Antibody Fv variants against a GST N-terminal domain-containing protein

Target, a GST N-terminal domain-containing protein from Actinomycetota: MPKVVLYHAQGCHLCEKARAVLLETGQPFDEVDIAGDPQLEAAYREWLPVVEIDGERAFVYFVDPAAFRRKIAAQS

Starting Fv, numbered sequentially along each chain: VH: QVQLVQSGAEVKKPGASVKVSCKAFGYSITRFIIHWVRQAPGQGLEWVGWILGDNGDTNYAQKFQGRVTMTRDTSISTAYMELSRLRSDDTAVYYCARLANLFSDLNIWGQGTMVTVSS VL: DIQMTQSPSSVSASVGDRVTIACRASESIYDYLNWYQQRPGKAPQLLIYAASKLGSGVPSRFSGSGSGTDFTLTINSLQPEDFATYYCQQNDNEPLTFGGGTKLEIK

All structures and binding changes described here are computational predictions, not experimental observations.

1. The first design carries light-chain D92Y in CDR-L3. D92 forms a salt bridge with target K17 and hydrogen-bonds to it through the backbone. The edit is computed to be favorable, and this design becomes the baseline. Y92 keeps the backbone bond and lays its ring against target H13, L14 and K17. Covering this stretch of helix, which includes a leucine, is probably worth more than a charge pair that must compete with water.

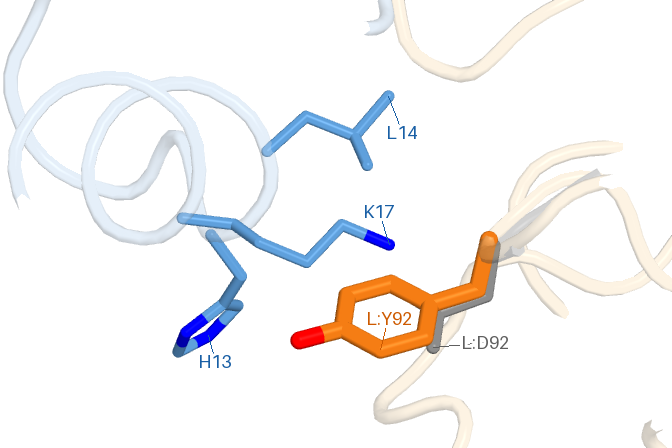
Light-chain D92Y beside target H13, L14 and K17, with the old side chain in gray, the new one in orange and target residues in blue. In every panel, a dashed line is a polar contact in that particular model; only those that persist from model to model count as bonds in the text.

2. Heavy-chain L52Q in CDR-H2 comes together with light-chain L94 in place of glutamate (E94L) in CDR-L3. L52 rests against target W47 and V60, and E94 against target F62. The pair is computed to be favorable, so both edits enter the baseline. L94 still packs against F62, while Q52 only grazes target A58 and V60, and heavy-chain R98 loses a salt bridge to target E46. The likely benefit is a nonpolar neighbor for the phenylalanine, although this design does not separate the two edits.

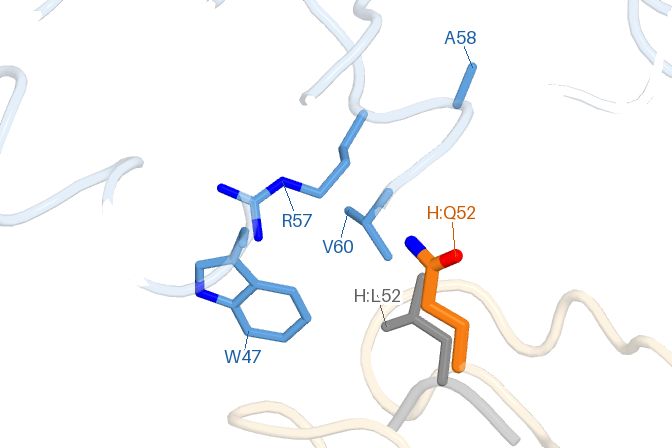
Heavy-chain L52Q with target W47, R57, A58 and V60.

3. This design combines heavy-chain T58I with light-chain L94E. T58, in CDR-H2, has no lasting target contact, whereas L94 lies against target F62. The result is computed to be unfavorable, and the baseline stands. I58 also stays off the target, and E94 still reaches F62. Returning a carboxylate to the side of a hydrophobic ring is the more plausible cost, but an indirect effect of I58 cannot be excluded.

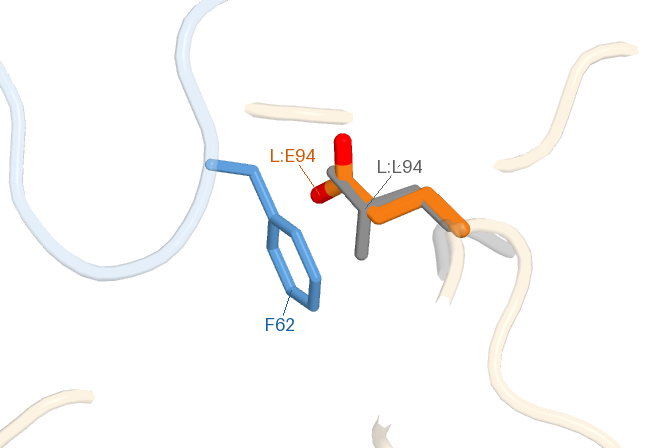
Light-chain L94E next to target F62.

4. Light-chain N91M and Y92D alter adjacent CDR-L3 positions. N91 brushes target L14 and F62, and Y92 covers target H13, L14 and K17. Together the edits are computed to be unfavorable, and neither is kept. M91 makes the same marginal contacts as the asparagine. D92 retains the backbone bond and regains the K17 salt bridge but gives up the ring's packing. This reverses design 1 and probably accounts for at least part of the loss.

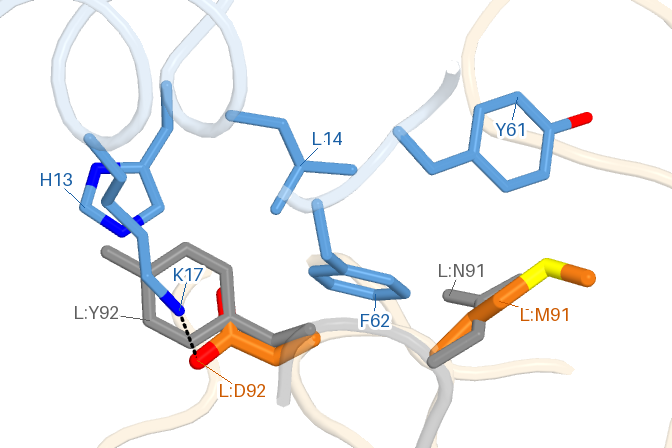
Light-chain Y92D and N91M among target H13, L14, K17, Y61 and F62.

5. The edits are light-chain I29V in CDR-L1 and light-chain N93D in CDR-L3. I29 makes no persistent contact with the target, and N93 hydrogen-bonds to target K17. The design is computed to be about neutral, leaving the baseline unchanged. V29 remains out of contact, and D93 forms a salt bridge with K17. As at position 92, a charge pair with this lysine seems to offer little advantage, perhaps because stripping water from the charges offsets their attraction.

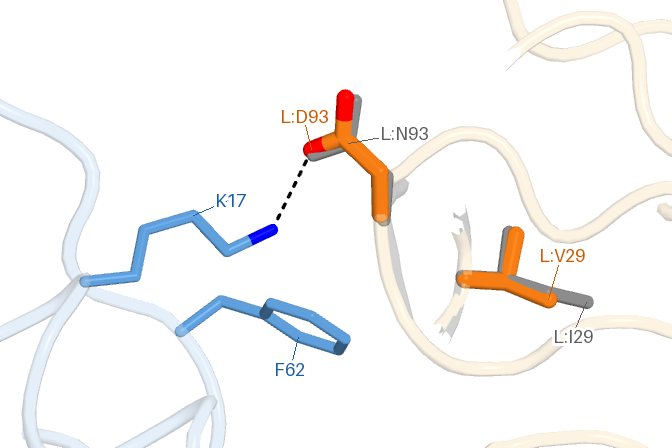
Light-chain N93D and I29V, shown with target K17 and F62.

6. Heavy-chain I33R replaces a CDR-H1 residue that packs against target V60 and Y61. The edit is computed to be strongly unfavorable and is dropped. The variant has no reliably predicted placement on the target, so no contacts can be assigned to R33. A long, charged side chain presumably fits poorly where a compact hydrocarbon meets a valine and an aromatic ring.

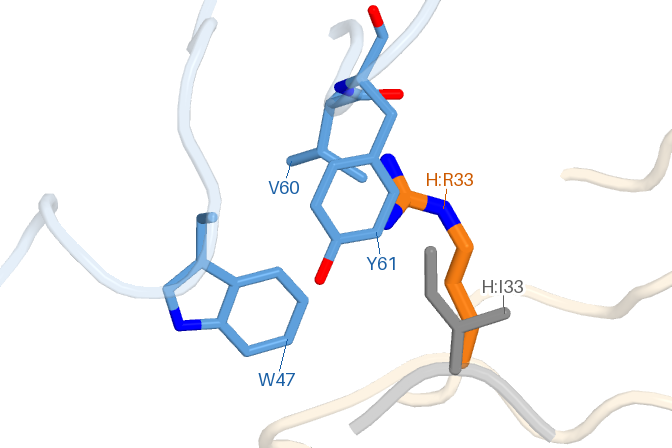
Heavy-chain I33R, overlaid on the baseline's pose, with target W47, V60 and Y61.

7. Light-chain Y32F removes a hydroxyl group from CDR-L1. Y32 packs against target H13 and L14 and hydrogen-bonds to their backbone. This change is computed to be strongly unfavorable, so the baseline keeps its tyrosine. F32 preserves the packing but cannot make the hydrogen bonds, and a regained salt bridge between heavy-chain R98 and target E46 does not compensate. The hydroxyl probably matters because it satisfies backbone groups near the start of a target helix, where they lack the usual helical partners.

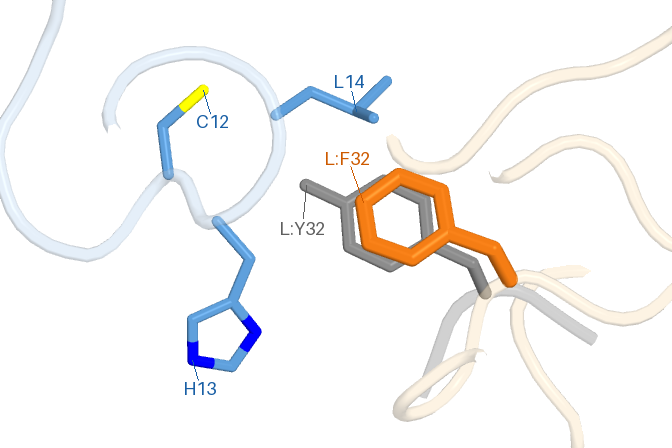
Light-chain Y32F beside target C12, H13 and L14.

8. In CDR-H3, heavy-chain S104E changes a small residue that sits against target E46. The design is computed to be unfavorable and is set aside. E104 still touches E46, which brings two negative charges close together. Repulsion between the carboxylates is the likely cause, possibly compounded by the longer side chain.

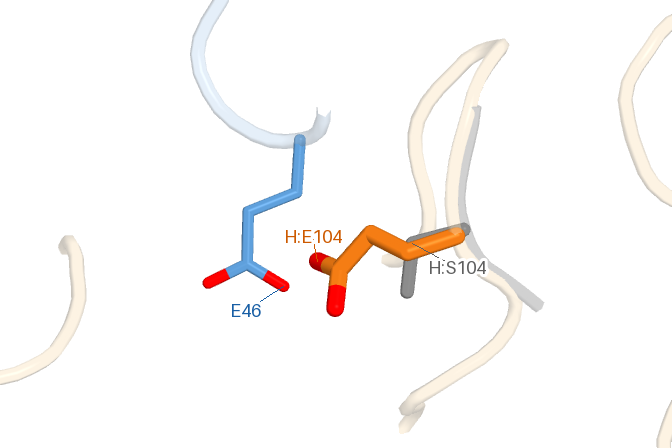
Heavy-chain S104E next to target E46.

9. Heavy-chain F103H exchanges one ring for another in CDR-H3, where F103 contacts target C12, R45 and L48. The computed effect is roughly neutral, and F103 stays in the baseline. H103 packs only against R45, while heavy-chain R98 gains a salt bridge to target E46. A flat aromatic ring against the arginine may supply much of what this position needs, and the added salt bridge may offset some lost packing.

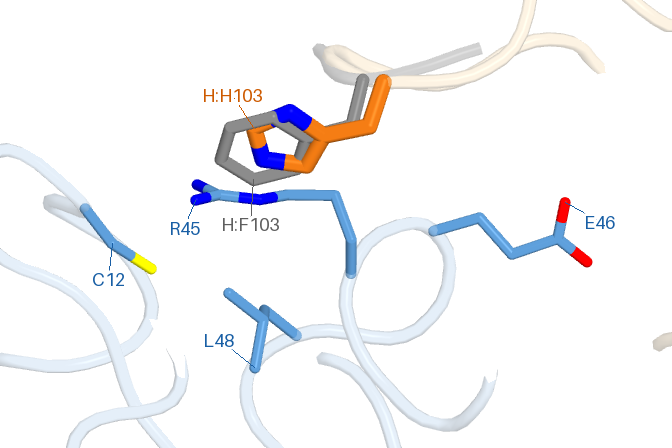
Heavy-chain F103H with target C12, R45, E46 and L48.

10. This design carries two CDR-H2 edits, heavy-chain Q52T and N55R. Q52 lightly touches target A58 and V60, and N55 hydrogen-bonds to the backbone of target R57. The combination is computed to be strongly unfavorable and is not carried forward. T52 skims target R57 and V60. R55 keeps the backbone bond, packs against R57 and forms a salt bridge with target E56. Elsewhere, heavy-chain I33 shifts from target V60 to W47 and heavy-chain R98 pairs with target E46, but heavy-chain D57 loses its salt bridge to target K71 and heavy-chain N101 stops packing against target Y61. The local gains appear to come at the expense of the wider fit, though neither edit can be blamed alone.

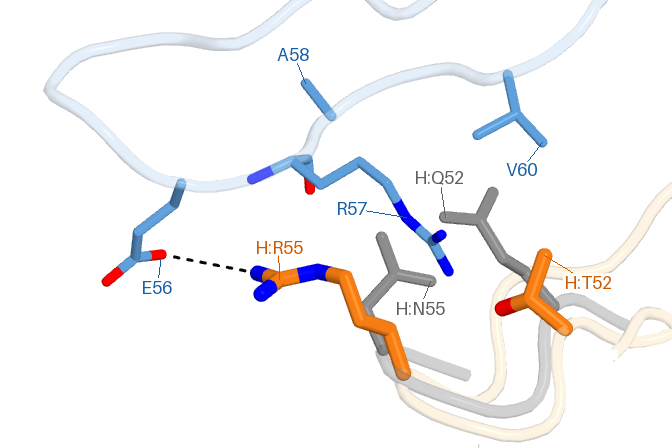
Heavy-chain N55R and Q52T alongside target E56, R57, A58 and V60.

11. Heavy-chain R98F in CDR-H3 is paired with light-chain Y32R. In the baseline, R98 makes only glancing contact with target E46 and Y61, while Y32 packs against target H13 and L14 and bonds to their backbone. The pair is computed to be strongly unfavorable, and the baseline holds. F98 has no stable target contact, and R32 retains only the L14 packing, although heavy-chain L102 now reaches target C12. Given design 7, the lost backbone bonds are a likely cause, with the share of R98F unresolved.

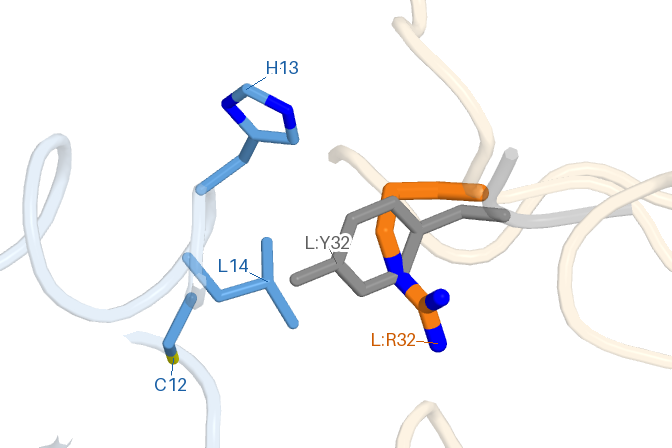
Light-chain Y32R with target C12, H13 and L14.

12. Heavy-chain F103L puts an aliphatic side chain in place of the ring that meets target C12, R45 and L48. It is computed to be strongly unfavorable and is discarded. L103 lies against target R45 and E46 and no longer packs against C12 or L48, while heavy-chain R98 gains the E46 salt bridge. Histidine loses the same two contacts and gains the same bridge without a clear penalty, so ring shape seems more important here than hydrophobicity alone.

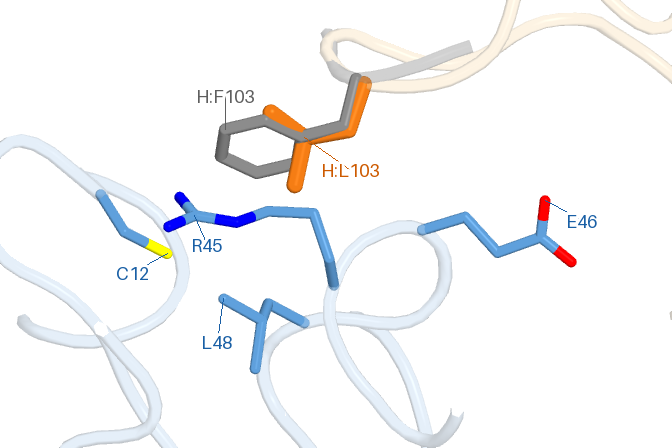
Heavy-chain F103L among target C12, R45, E46 and L48.

13. Light-chain L94G removes the side chain that rests on target F62. The outcome is computed to be unfavorable, and L94 is retained. G94 hardly reaches F62, and target Y61 loses both its packing with heavy-chain I33 and its hydrogen bond with heavy-chain N101. In exchange, light-chain N91 gains a backbone hydrogen bond to Y61 and heavy-chain Q52 packs against target V60. The leucine probably both covers F62 and helps keep the neighboring Y61 seated against the heavy chain.

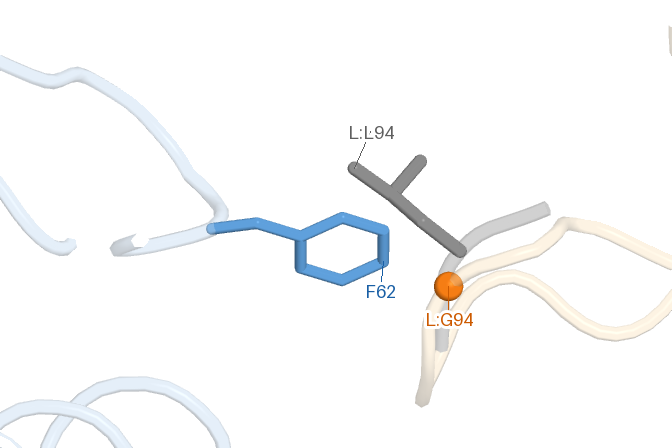
Light-chain L94G beside target F62.

14. Heavy-chain I33V and L102R are made together. I33 contacts target V60 and Y61, whereas L102, in CDR-H3, has no consistent target partner. This design is computed to be favorable and becomes the baseline with both edits. V33 keeps the Y61 contact, heavy-chain Q52 now packs against V60, and R102 just brushes target G11. The smaller valine may let its neighbors settle closer, or arginine may suit a largely exposed position better than leucine. The contacts do not clearly explain the gain, and neither edit is tested alone.

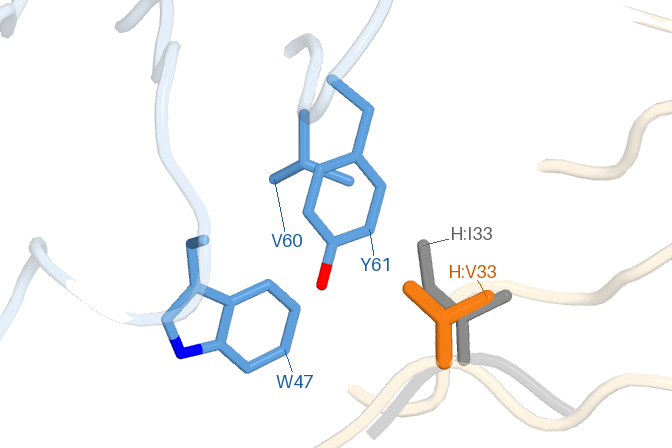
Heavy-chain I33V with target W47, V60 and Y61.

15. The next design combines heavy-chain F32R in CDR-H1 with light-chain Y30S in CDR-L1. F32 grazes target W47, and Y30 packs against target H13. The edits are computed to be strongly unfavorable, and both are dropped. R32 packs against W47, while S30 touches H13 and adds a hydrogen bond to it, so the contacts alone do not account for the loss. Serine may cover the histidine less well than a ring does, or the new charge may be costly beside the tryptophan.

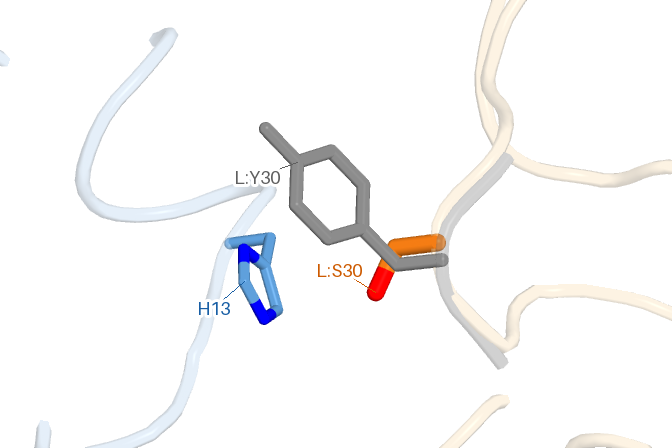
Light-chain Y30S next to target H13.

16. Heavy-chain S104H and light-chain N93Y place rings at two polar positions. S104 touches and hydrogen-bonds to target E46, and N93 hydrogen-bonds to target K17. Relative to the baseline, the design is computed to be unfavorable and is not kept. H104 packs against E46 without the hydrogen bond, and Y93 only skims target K17 and F62. Each edit removes a hydrogen bond to a charged target residue, so either or both could be responsible.

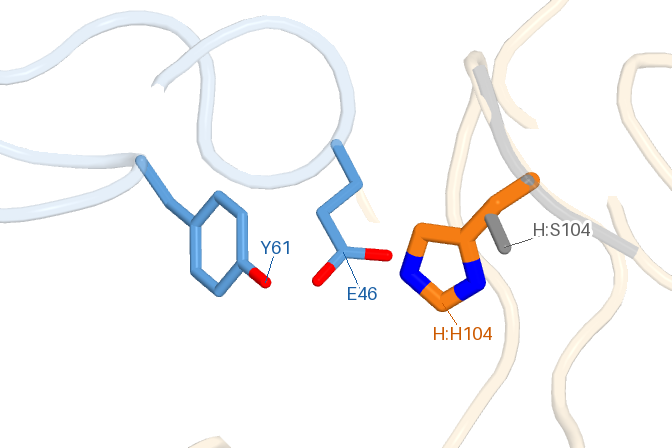
Heavy-chain S104H with target E46 and Y61.

17. Heavy-chain F32Y is combined with heavy-chain A100P in CDR-H3. F32 makes slight contact with target W47, and A100 has no regular contact with the target. The design is computed to be essentially neutral, so the baseline remains. Y32 packs against W47, P100 stays off the target, and heavy-chain V33 loses its packing against target Y61. The gain and loss may cancel, or both may simply be small.

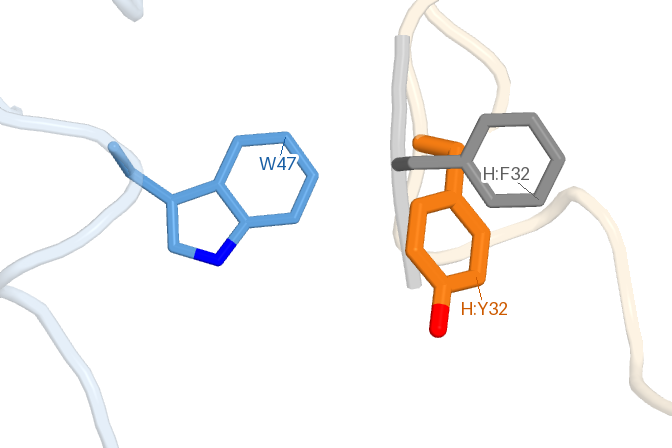
Heavy-chain F32Y beside target W47.

18. This design carries heavy-chain F103V and light-chain Y32F. F103 sits against target C12, R45 and L48, while Y32 engages target H13 and L14 through packing and hydrogen bonds to their backbone. The combination is computed to be strongly unfavorable, and neither edit is adopted. V103 scarcely reaches target R45 and E46, and F32 again packs without hydrogen bonding. Y32F is already costly alone in design 7, and the leucine result in design 12 suggests that losing the ring at position 103 adds to the penalty.

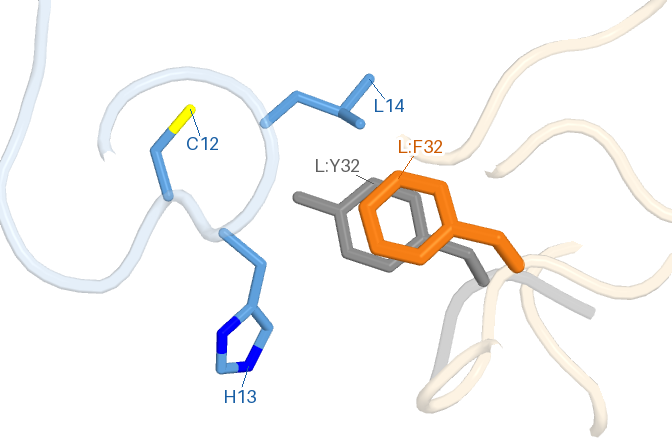
Light-chain Y32F, shown with target C12, H13 and L14.

The best design overall is design 14, which differs from the start by heavy-chain I33V, L52Q and L102R and light-chain D92Y and E94L. Its binding is computed to be far more favorable than that of the starting Fv, and its interface is predicted with confidence.

Final Fv: VH: QVQLVQSGAEVKKPGASVKVSCKAFGYSITRFVIHWVRQAPGQGLEWVGWIQGDNGDTNYAQKFQGRVTMTRDTSISTAYMELSRLRSDDTAVYYCARLANRFSDLNIWGQGTMVTVSS VL: DIQMTQSPSSVSASVGDRVTIACRASESIYDYLNWYQQRPGKAPQLLIYAASKLGSGVPSRFSGSGSGTDFTLTINSLQPEDFATYYCQQNYNLPLTFGGGTKLEIK

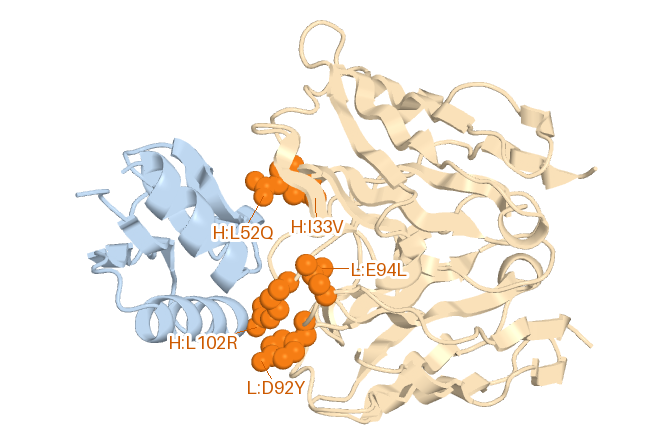
The whole final complex, with the target in pale blue, the Fv in pale orange and the side chains that differ from the start as orange spheres.

Against the target helix bearing H13, L14 and K17, the predictions favor a cluster of light-chain tyrosines. Y32 is the clearest requirement, apparently because its hydroxyl bonds to the target backbone. Y92 is preferred to an aspartate that offers a salt bridge, and Y30 is worth retaining, though it is changed only as part of a pair. Light-chain N93 supplies a small polar partner for target K17, with aspartate seemingly tolerated. Beside target F62, the predictions favor a nonpolar side chain such as light-chain L94 over glycine and probably over glutamate.

On the heavy chain, the predictions favor a flat aromatic ring at position 103 against target R45, a compact hydrophobic residue at position 33 against target Y61, and a small hydrogen-bonding residue at position 104 beside target E46. The modelled interface also includes heavy-chain W50 against target Y61 and F62, heavy-chain Q52 against target V60, and hydrogen bonds from heavy-chain N55 to the target R57 backbone and from heavy-chain N101 to target Y61 and the E46 backbone. Heavy-chain D57 and R98 form salt bridges with target K71 and E46, respectively. None of these supporting positions is tested alone.

The predictions argue against removing the light-chain Y32 hydroxyl, and against arginine at heavy-chain 33, an aliphatic residue at heavy-chain 103 or an acid at heavy-chain 104. They favor preserving aromatic packing and hydrogen bonds to the target backbone over adding salt bridges at their expense.